# Minibinder mutations at a nonpolar site on a DUF1569 protein

A methionine, lying on a helix amid phenylalanines, valines and leucines, marked the site studied here. The target was a DUF1569 domain-containing protein from Flavobacteriaceae, and its partner was a 70-residue minibinder. All structures and binding outcomes came from computational prediction, and none was measured.

Target sequence: MSIILIEMLFKLENCVSSKDKKNSQISKSTVGWHLDHALKVINSVSEQAIDSNPETYKSNFSFMRVVLFKLGFFPRGKARAPKSVRPPETIVETEIHNQLQVARTHIKKLETLPENAYFNHPMFGMLNKKQTVRFLEIHTNHHLKIIRDILKS

Starting binder sequence: QKKFSKKETVGLMAGFLKQQGFEDQAKYVKDKIKDAGDDEIDEDVIKYVLKFLEENGFPDVVAMFKALLN

Co-folded model of the target and the binder:
Amino acid sequence: MSIILIEMLFKLENCVSSKDKKNSQISKSTVGWHLDHALKVINSVSEQAIDSNPETYKSNFSFMRVVLFKLGFFPRGKARAPKSVRPPETIVETEIHNQLQVARTHIKKLETLPENAYFNHPMFGMLNKKQTVRFLEIHTNHHLKIIRDILKS
Amino acid sequence: QKKFSKKETVGLMAGFLKQQGFEDQAKYVKDKIKDAGDDEIDEDVIKYVLKFLEENGFPDVVAMFKALLN
């Protein structure tokens, strides 16, 4: 079980009451947007890894995966969220809590997967279980840092 | 503390260019760095690659390479 991801879920949960907070100098989006997006990514990526067939995993190389894992963070403000993980215009607190509950189940399930369970990323390639967990840690931390900066102001 | 050197980073840029099908640009970059030491890497080569990638739809990739060069 990723202790880091579990701890990040508690941090996300602690921010739900602030979902409508915004600071345009930090982000065009509200705290709620970042919460919803981060949870959608955790849940969507986890579902793909859970549903994968580990026997179809292939050792692969991605130059940008090397860059991402060396950096350990995403630079801010350059990418747009794909439609499948894009928050709705209205973000409801109960829906964030529902996604948190699902995410806790997914993170526990991720630990039980075979090593070659995988998630396909268009830029970072086919990520096995350990790489998928590391990707989720980097991505979730990216949005937590943005939320923290919004709330400091 | 264990960042890639400047030469290693530009090598990754060339690899990415080739992987995306920009083989002429990848060859240009590789040729410019193959005999250069890390302190001899021409900044104009770096600027060229980053500008090319940004103009060709990879601004997120540019941001990642810039972060790695810092």

That methionine, target M64, lay in a helical stretch with F63, V66, V67, L68, K70 and L71, while target loops supplied F73, P75, M123 and F124. The binder approached with helices 1 and 4 and its N-terminal loop. Every mutation was made in the binder, and each variant was built on and compared with the reference, the best design up to that point.

## 1. Position 16

The first variant changed F to L at position 16 in helix 1, where the ring had rested against target M64. The mutation was predicted to be strongly affinity-reducing. No reliable complex was obtained, so new contacts could not be assigned. Leucine is also nonpolar, but may have fitted the methionine less well than a broad, flat ring.

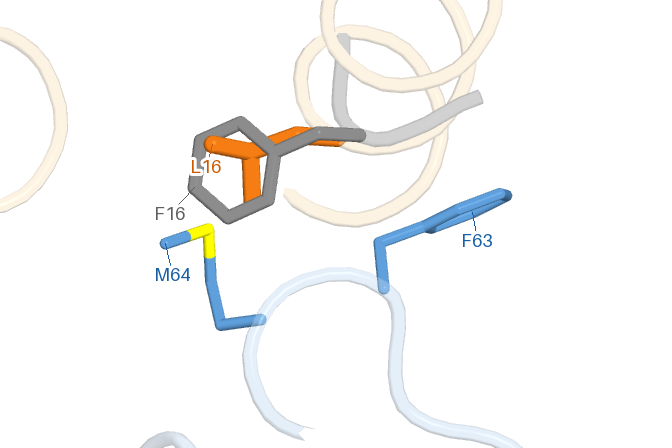
F to L at position 16 beside target F63 and M64, with the old side chain gray, the new one orange and target residues blue. Dashes in these pictures mark polar contacts in a single prediction; the text goes by what most predictions agree on, which may be fewer bonds.

## 2. Positions 15, 19, 63 and 65

This variant combined G to N at position 15, Q to S at 19, A to Q at 63 and F to N at 65. Binder G15 had grazed target F63 and Q19 had lain against it, while in helix 4, A63 met target P75 and F65 covered target M64 and V67. The resulting binder was predicted to grip far less firmly than the reference. Its placement was uncertain. Polar amides facing a greasy surface were a plausible cause, although no mutation was isolated.

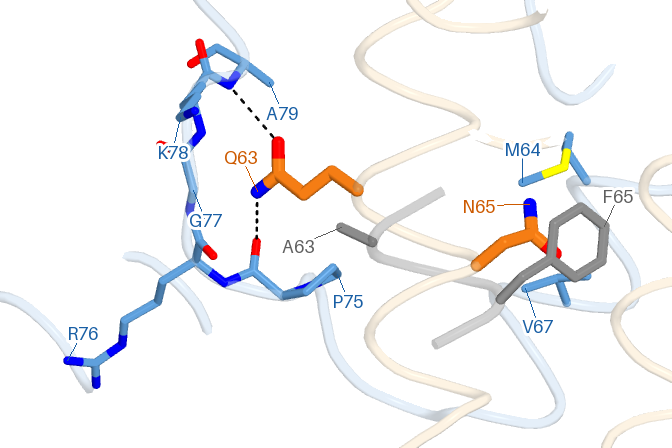
A to Q at position 63 and F to N at 65, near target M64, V67 and the P75 to A79 stretch.

## 3. Position 15

G to I at position 15 put a branched side chain in helix 1, where glycine had only brushed target F63. Modelling indicated a much looser binder, with no dependable binding mode. Both residues tried here were larger than glycine and appeared in poorer variants, suggesting that room was limited.

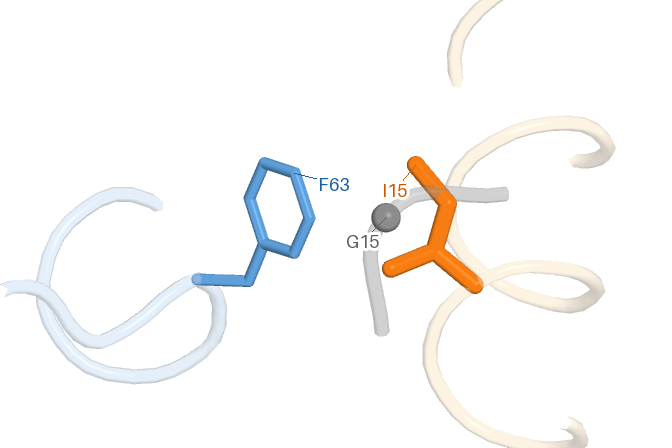
G to I at position 15 beside target F63.

## 4. Position 61

V to F at position 61 enlarged a helix 4 residue that had nestled against target M64 and M123. The computed binding outcome was a large loss. The complex could not be modelled with confidence, possibly because the ring was too bulky for the space by these methionines.

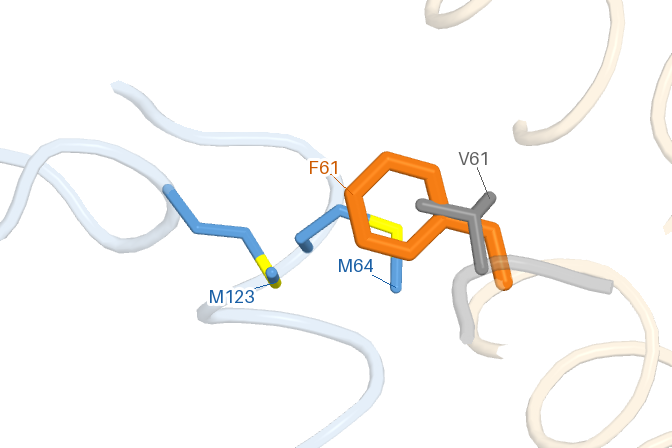
V to F at position 61 beside target M64 and M123.

## 5. Positions 2, 3, 16 and 60

K to R at positions 2 and 3 accompanied F to S at 16 and D to N at 60. Binder K2 had made a backbone hydrogen bond to target K70, which K3 grazed. Binder F16 had leaned on target M64, and D60 had skimmed target A79 and M123. Predicted affinity fell relative to the reference.

Binder R2 held no stable contact, R3 still grazed target K70, S16 only brushed target F63 and M64, and N60 only target A79. Binder L12 picked up target V67, and Q19 hydrogen-bonded to the backbone of target F63. Removing the ring may have mattered, but the mutations were not separated, and the contacts did not explain why this variant fared better than leucine alone at 16.

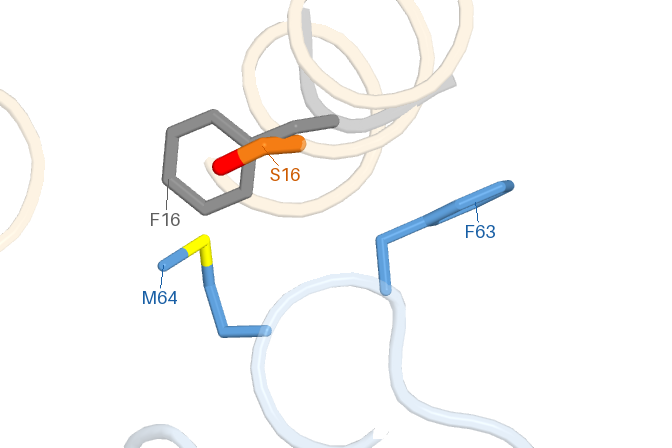
F to S at position 16 beside target F63 and M64.

## 6. Positions 3, 16, 19 and 67

This variant carried K to D at position 3, F to I at 16, Q to I at 19 and A to L at 67. The original residues had touched, respectively, target K70 (faintly), M64, F63, and the L71 and F73 pair. The set was classed as sharply affinity-reducing in the prediction, and no trustworthy arrangement emerged. Loss of the ring at 16 or crowding at 67 could each have contributed.

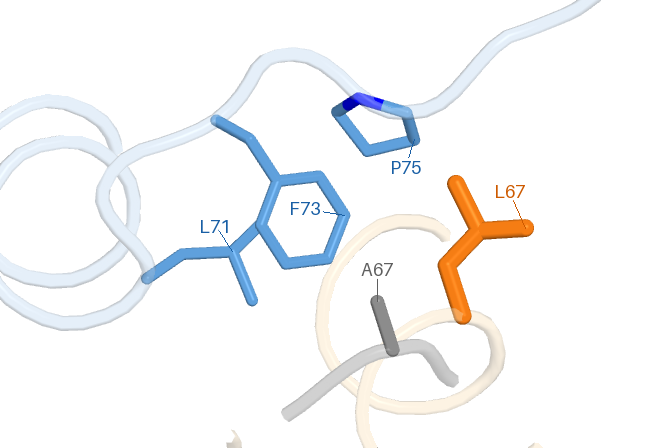
A to L at position 67 near target L71, F73 and P75.

## 7. Position 3

K to P at position 3 altered the N-terminal loop, where the lysine had made only glancing contact with target K70. This yielded a binder expected to hold the target less firmly. The proline did settle against target K70, so the contacts did not explain the decline. Its restricted backbone may have suited the loop poorly.

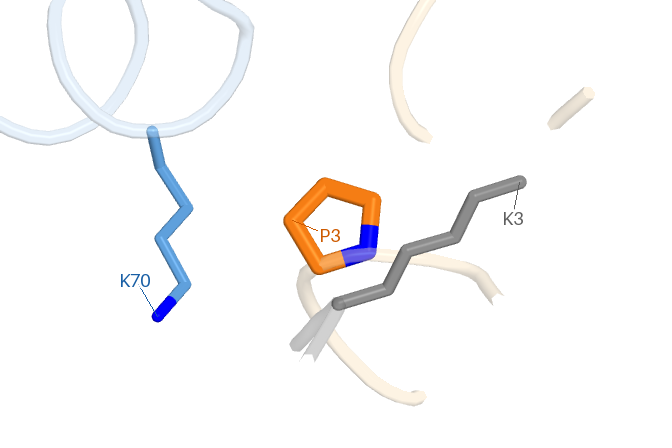
K to P at position 3 beside target K70.

## 8. Position 61

V to P at position 61 replaced the valine lying against target M64 and M123. The model pointed to a tighter binder, and this variant became the reference. Proline kept both methionine contacts, and binder F16 now also reached target F63. Proline is compact and often tolerated in the first turn of a helix, so it may have steadied the start of helix 4 without the bulk of phenylalanine.

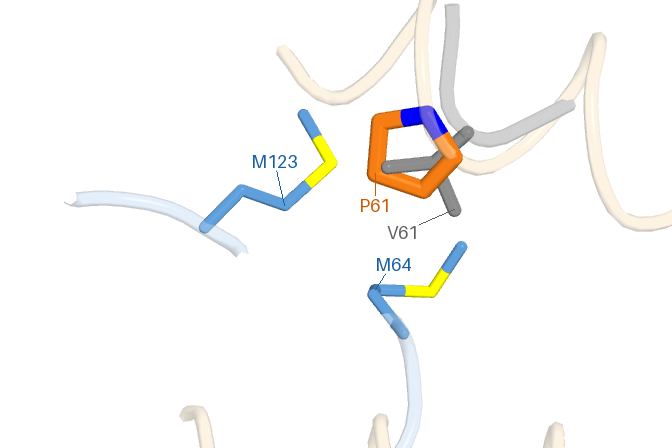
V to P at position 61 beside target M64 and M123.

## 9. Position 68

L to F at position 68 enlarged a helix 4 side chain that had lain against target V67 and L71. Against the new reference, the predicted outcome was a heavy loss. No convincing complex formed in the model, which suggested that a rigid ring crowded this part of the target helix.

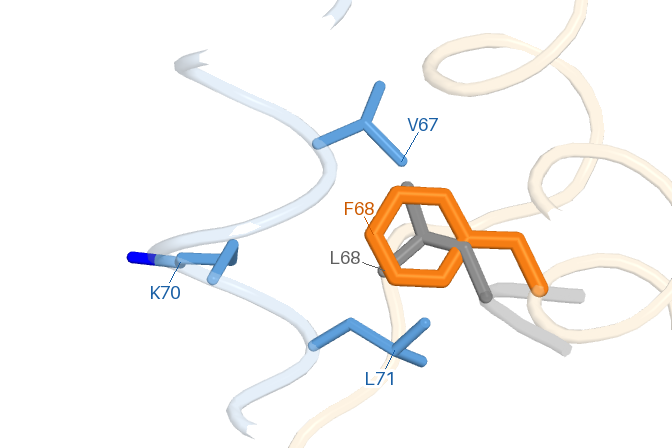
L to F at position 68 near target V67, K70 and L71.

## 10. Positions 16, 19, 65 and 67

F to Y at position 16 was combined with Q to E at 19, F to M at 65 and A to G at 67. Binder F16 had contacted target F63 and M64, Q19 target F63, F65 target M64 and V67, and A67 target L71 and F73. Computed affinity dropped steeply, and the binder's position was unresolved. The set added a hydroxyl and a charge near nonpolar residues and put glycine in a helix, but these effects could not be told apart.

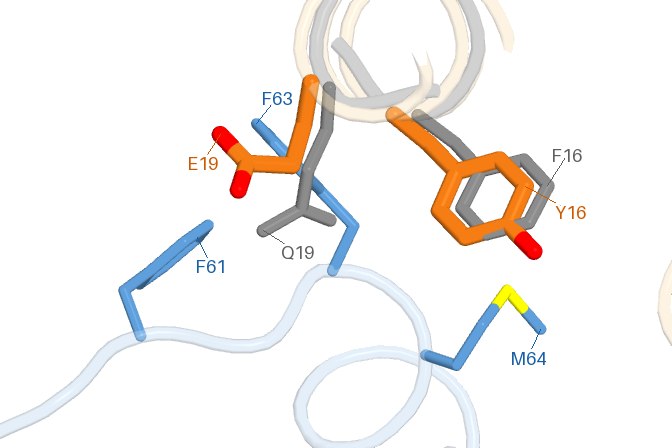
F to Y at position 16 and Q to E at 19, overlaid on the earlier design's pose near target F61, F63 and M64.

## 11. Position 12

L to I at position 12 changed the branching of a helix 1 residue that had rested on target V66. The mutation was predicted to be affinity-neutral and was not retained. Isoleucine lay against target F63 instead, apparently trading one nonpolar contact for a comparable one.

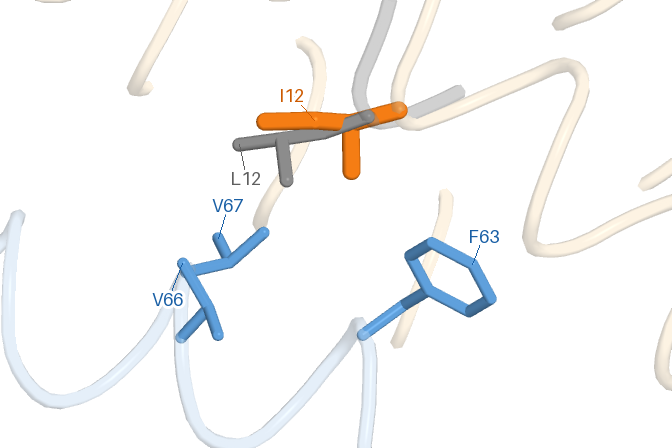
L to I at position 12 near target F63, V66 and V67.

## 12. Position 2

K to R at position 2 was tested alone, at the loop residue whose backbone hydrogen-bonded to target K70. The modelled binder gripped about as firmly as the reference, which stayed in place. The bond persisted, as might be expected of a main-chain interaction. Arginine here was thus unlikely to explain the decline in variant 5 by itself.

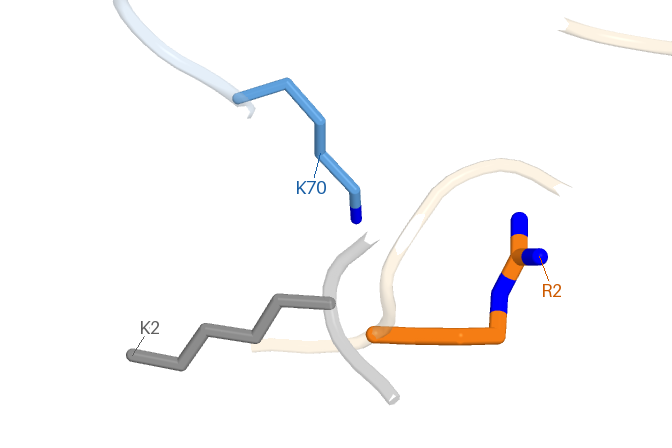
K to R at position 2 beside target K70.

## 13. Position 63

A to G at position 63 removed a helix 4 methyl group that, in this reference, only skimmed target P75. Binding was predicted to be far looser, with no reliable docked structure. So light a contact hardly explained the result. Glycine's flexibility may instead have destabilized the helix that carried much of the interface.

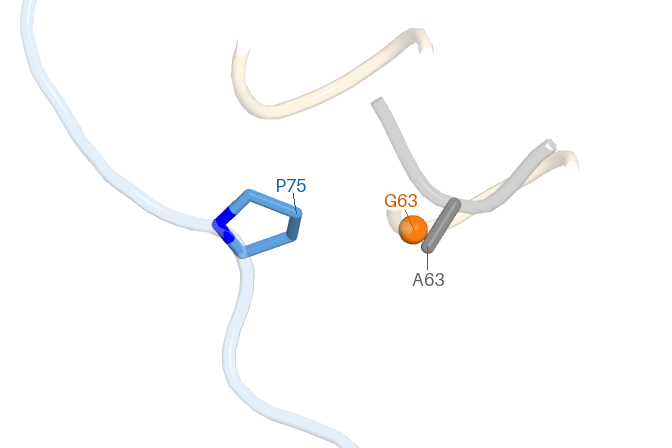
A to G at position 63, overlaid on the earlier design's pose beside target P75.

## 14. Position 3

K to D at position 3 reversed the charge of the loop residue grazing target K70. The computed outcome was a wash, and the reference was kept. Aspartate lay against that lysine and formed a salt bridge with it. Such pairs often add little at an exposed edge, where water competes for both charges.

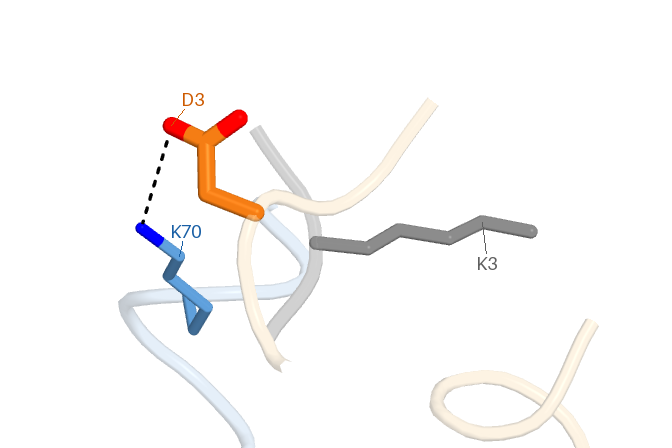
K to D at position 3 beside target K70.

## 15. Position 68

L to A at position 68 shortened the side chain that had met target V67 and L71. Predicted affinity rose, and the variant became the reference. Alanine only brushed target L71, but binder F4 moved from target V66 onto V67 and L71, and binder K3 gained a backbone hydrogen bond to target K70. Binder M64 lost its contact with target L71. The smaller residue seemed to make room for the N-terminal loop, consistent with the opposite effect of phenylalanine here.

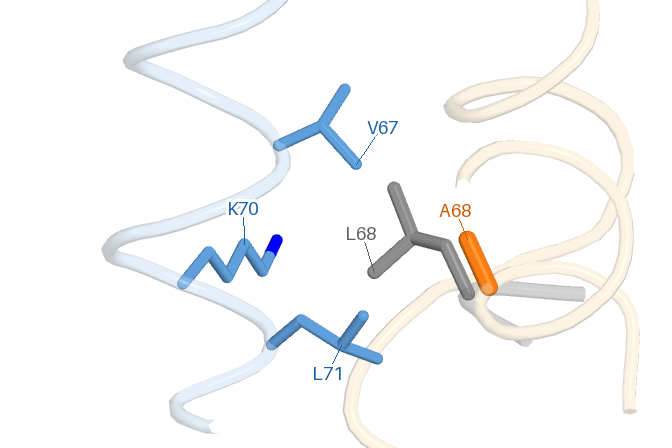
L to A at position 68 near target V67, K70 and L71.

## 16. Positions 5, 41, 59 and 60

This variant joined S to T at position 5 and I to V at 41, both in loops, with P to D at 59 and D to M at 60 in helix 4. Only D60 had made steady contact, against target M123. The set was predicted to be affinity-enhancing and was carried forward as the reference.

Binder M60 extended across target P75, K78, A79 and M123, while the other mutated positions remained without stable contacts. A flexible, nonpolar side chain plausibly suited these loops, including the hydrocarbon stem of the lysine. Methionine was not tested alone, however, so the gain belonged to the set.

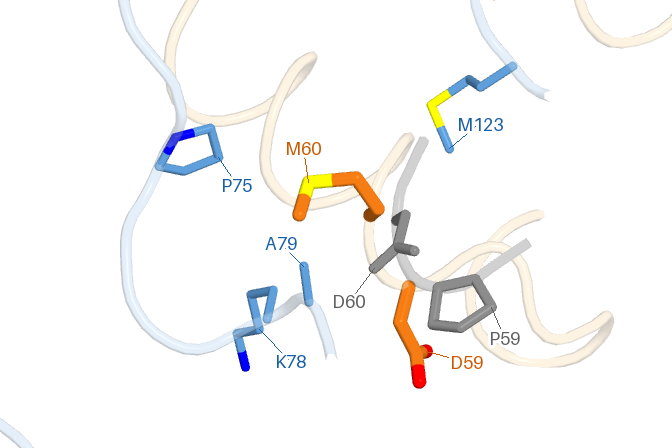
D to M at position 60 and P to D at 59, near target P75, K78, A79 and M123.

## 17. Position 23

E to T at position 23 removed a charge from helix 2, at a residue with no lasting target contact. The resulting binder was expected to hold the target about as firmly as before and was not adopted. Threonine also stayed clear of the interface, which probably accounted for the result.

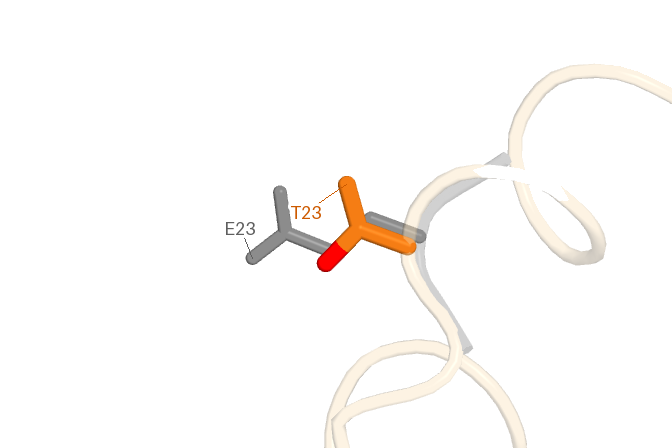
E to T at position 23, with no target residue near enough to be drawn.

## 18. Position 22

F to Y at position 22 added a hydroxyl to a loop residue that had not engaged the target. Predicted binding was on par with the reference, which was retained. Tyrosine made no steady contact either, and the binder apparently accommodated the extra group.

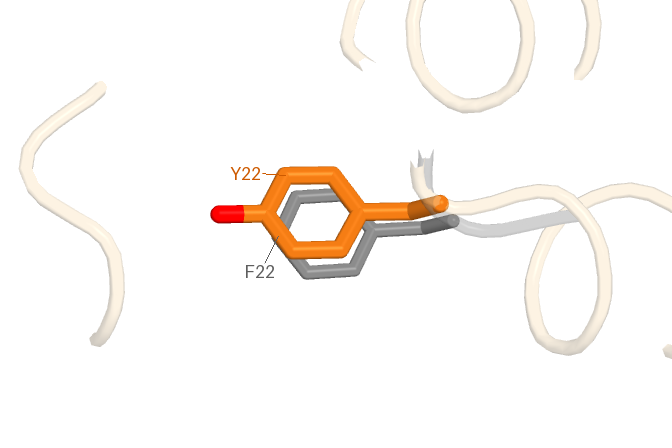
F to Y at position 22, with no target residue within drawing range.

## The resulting design

Variant 16 was the best overall, with a confidently modelled interface and far better predicted binding than the start. It carried V to P at position 61, L to A at 68, S to T at 5, I to V at 41, P to D at 59 and D to M at 60.

Final binder sequence: QKKFTKKETVGLMAGFLKQQGFEDQAKYVKDKIKDAGDDEVDEDVIKYVLKFLEENGFDMPVAMFKAALN

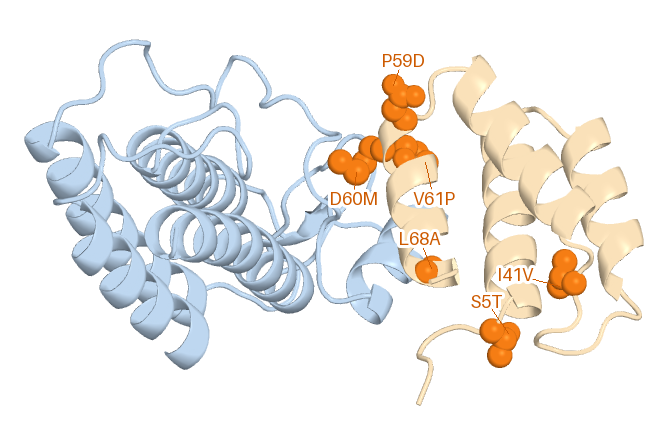
The whole final complex, with the target pale blue, the binder pale orange and side chains that differ from the start as orange spheres.

## What the predictions favored

The predictions favored a closely fitted, nonpolar core. Binder F16, P61 and F65 surrounded target M64, and the binder's own M64 spread over target M64, V67, L68, P75 and F124. Binder M60 extended the contact into the target loops, although its benefit was seen only in combination. Of these positions, 16 favored phenylalanine and 61 a compact residue, while 64 was never varied and 65 only alongside other mutations.

Small residues suited the margins: glycine at 15 and alanine at 63, 67 and 68, with the evidence at 67 limited to combined variants. Alanine at 68 appeared to let binder F4 reach target V67 and L71. Polar contacts lay at the rim, where binder E8 formed a salt bridge with target K70, binder K3 hydrogen-bonded to target K70 and L71, and binder Q19 lay on target F63 and bonded to the backbone of target F61.

The predictions argued against leucine at 16, isoleucine at 15, phenylalanine at 61 or 68, glycine at 63 and proline at 3. An added salt bridge from position 3 brought no computed benefit, nor did the mutations at 22 and 23, away from the interface.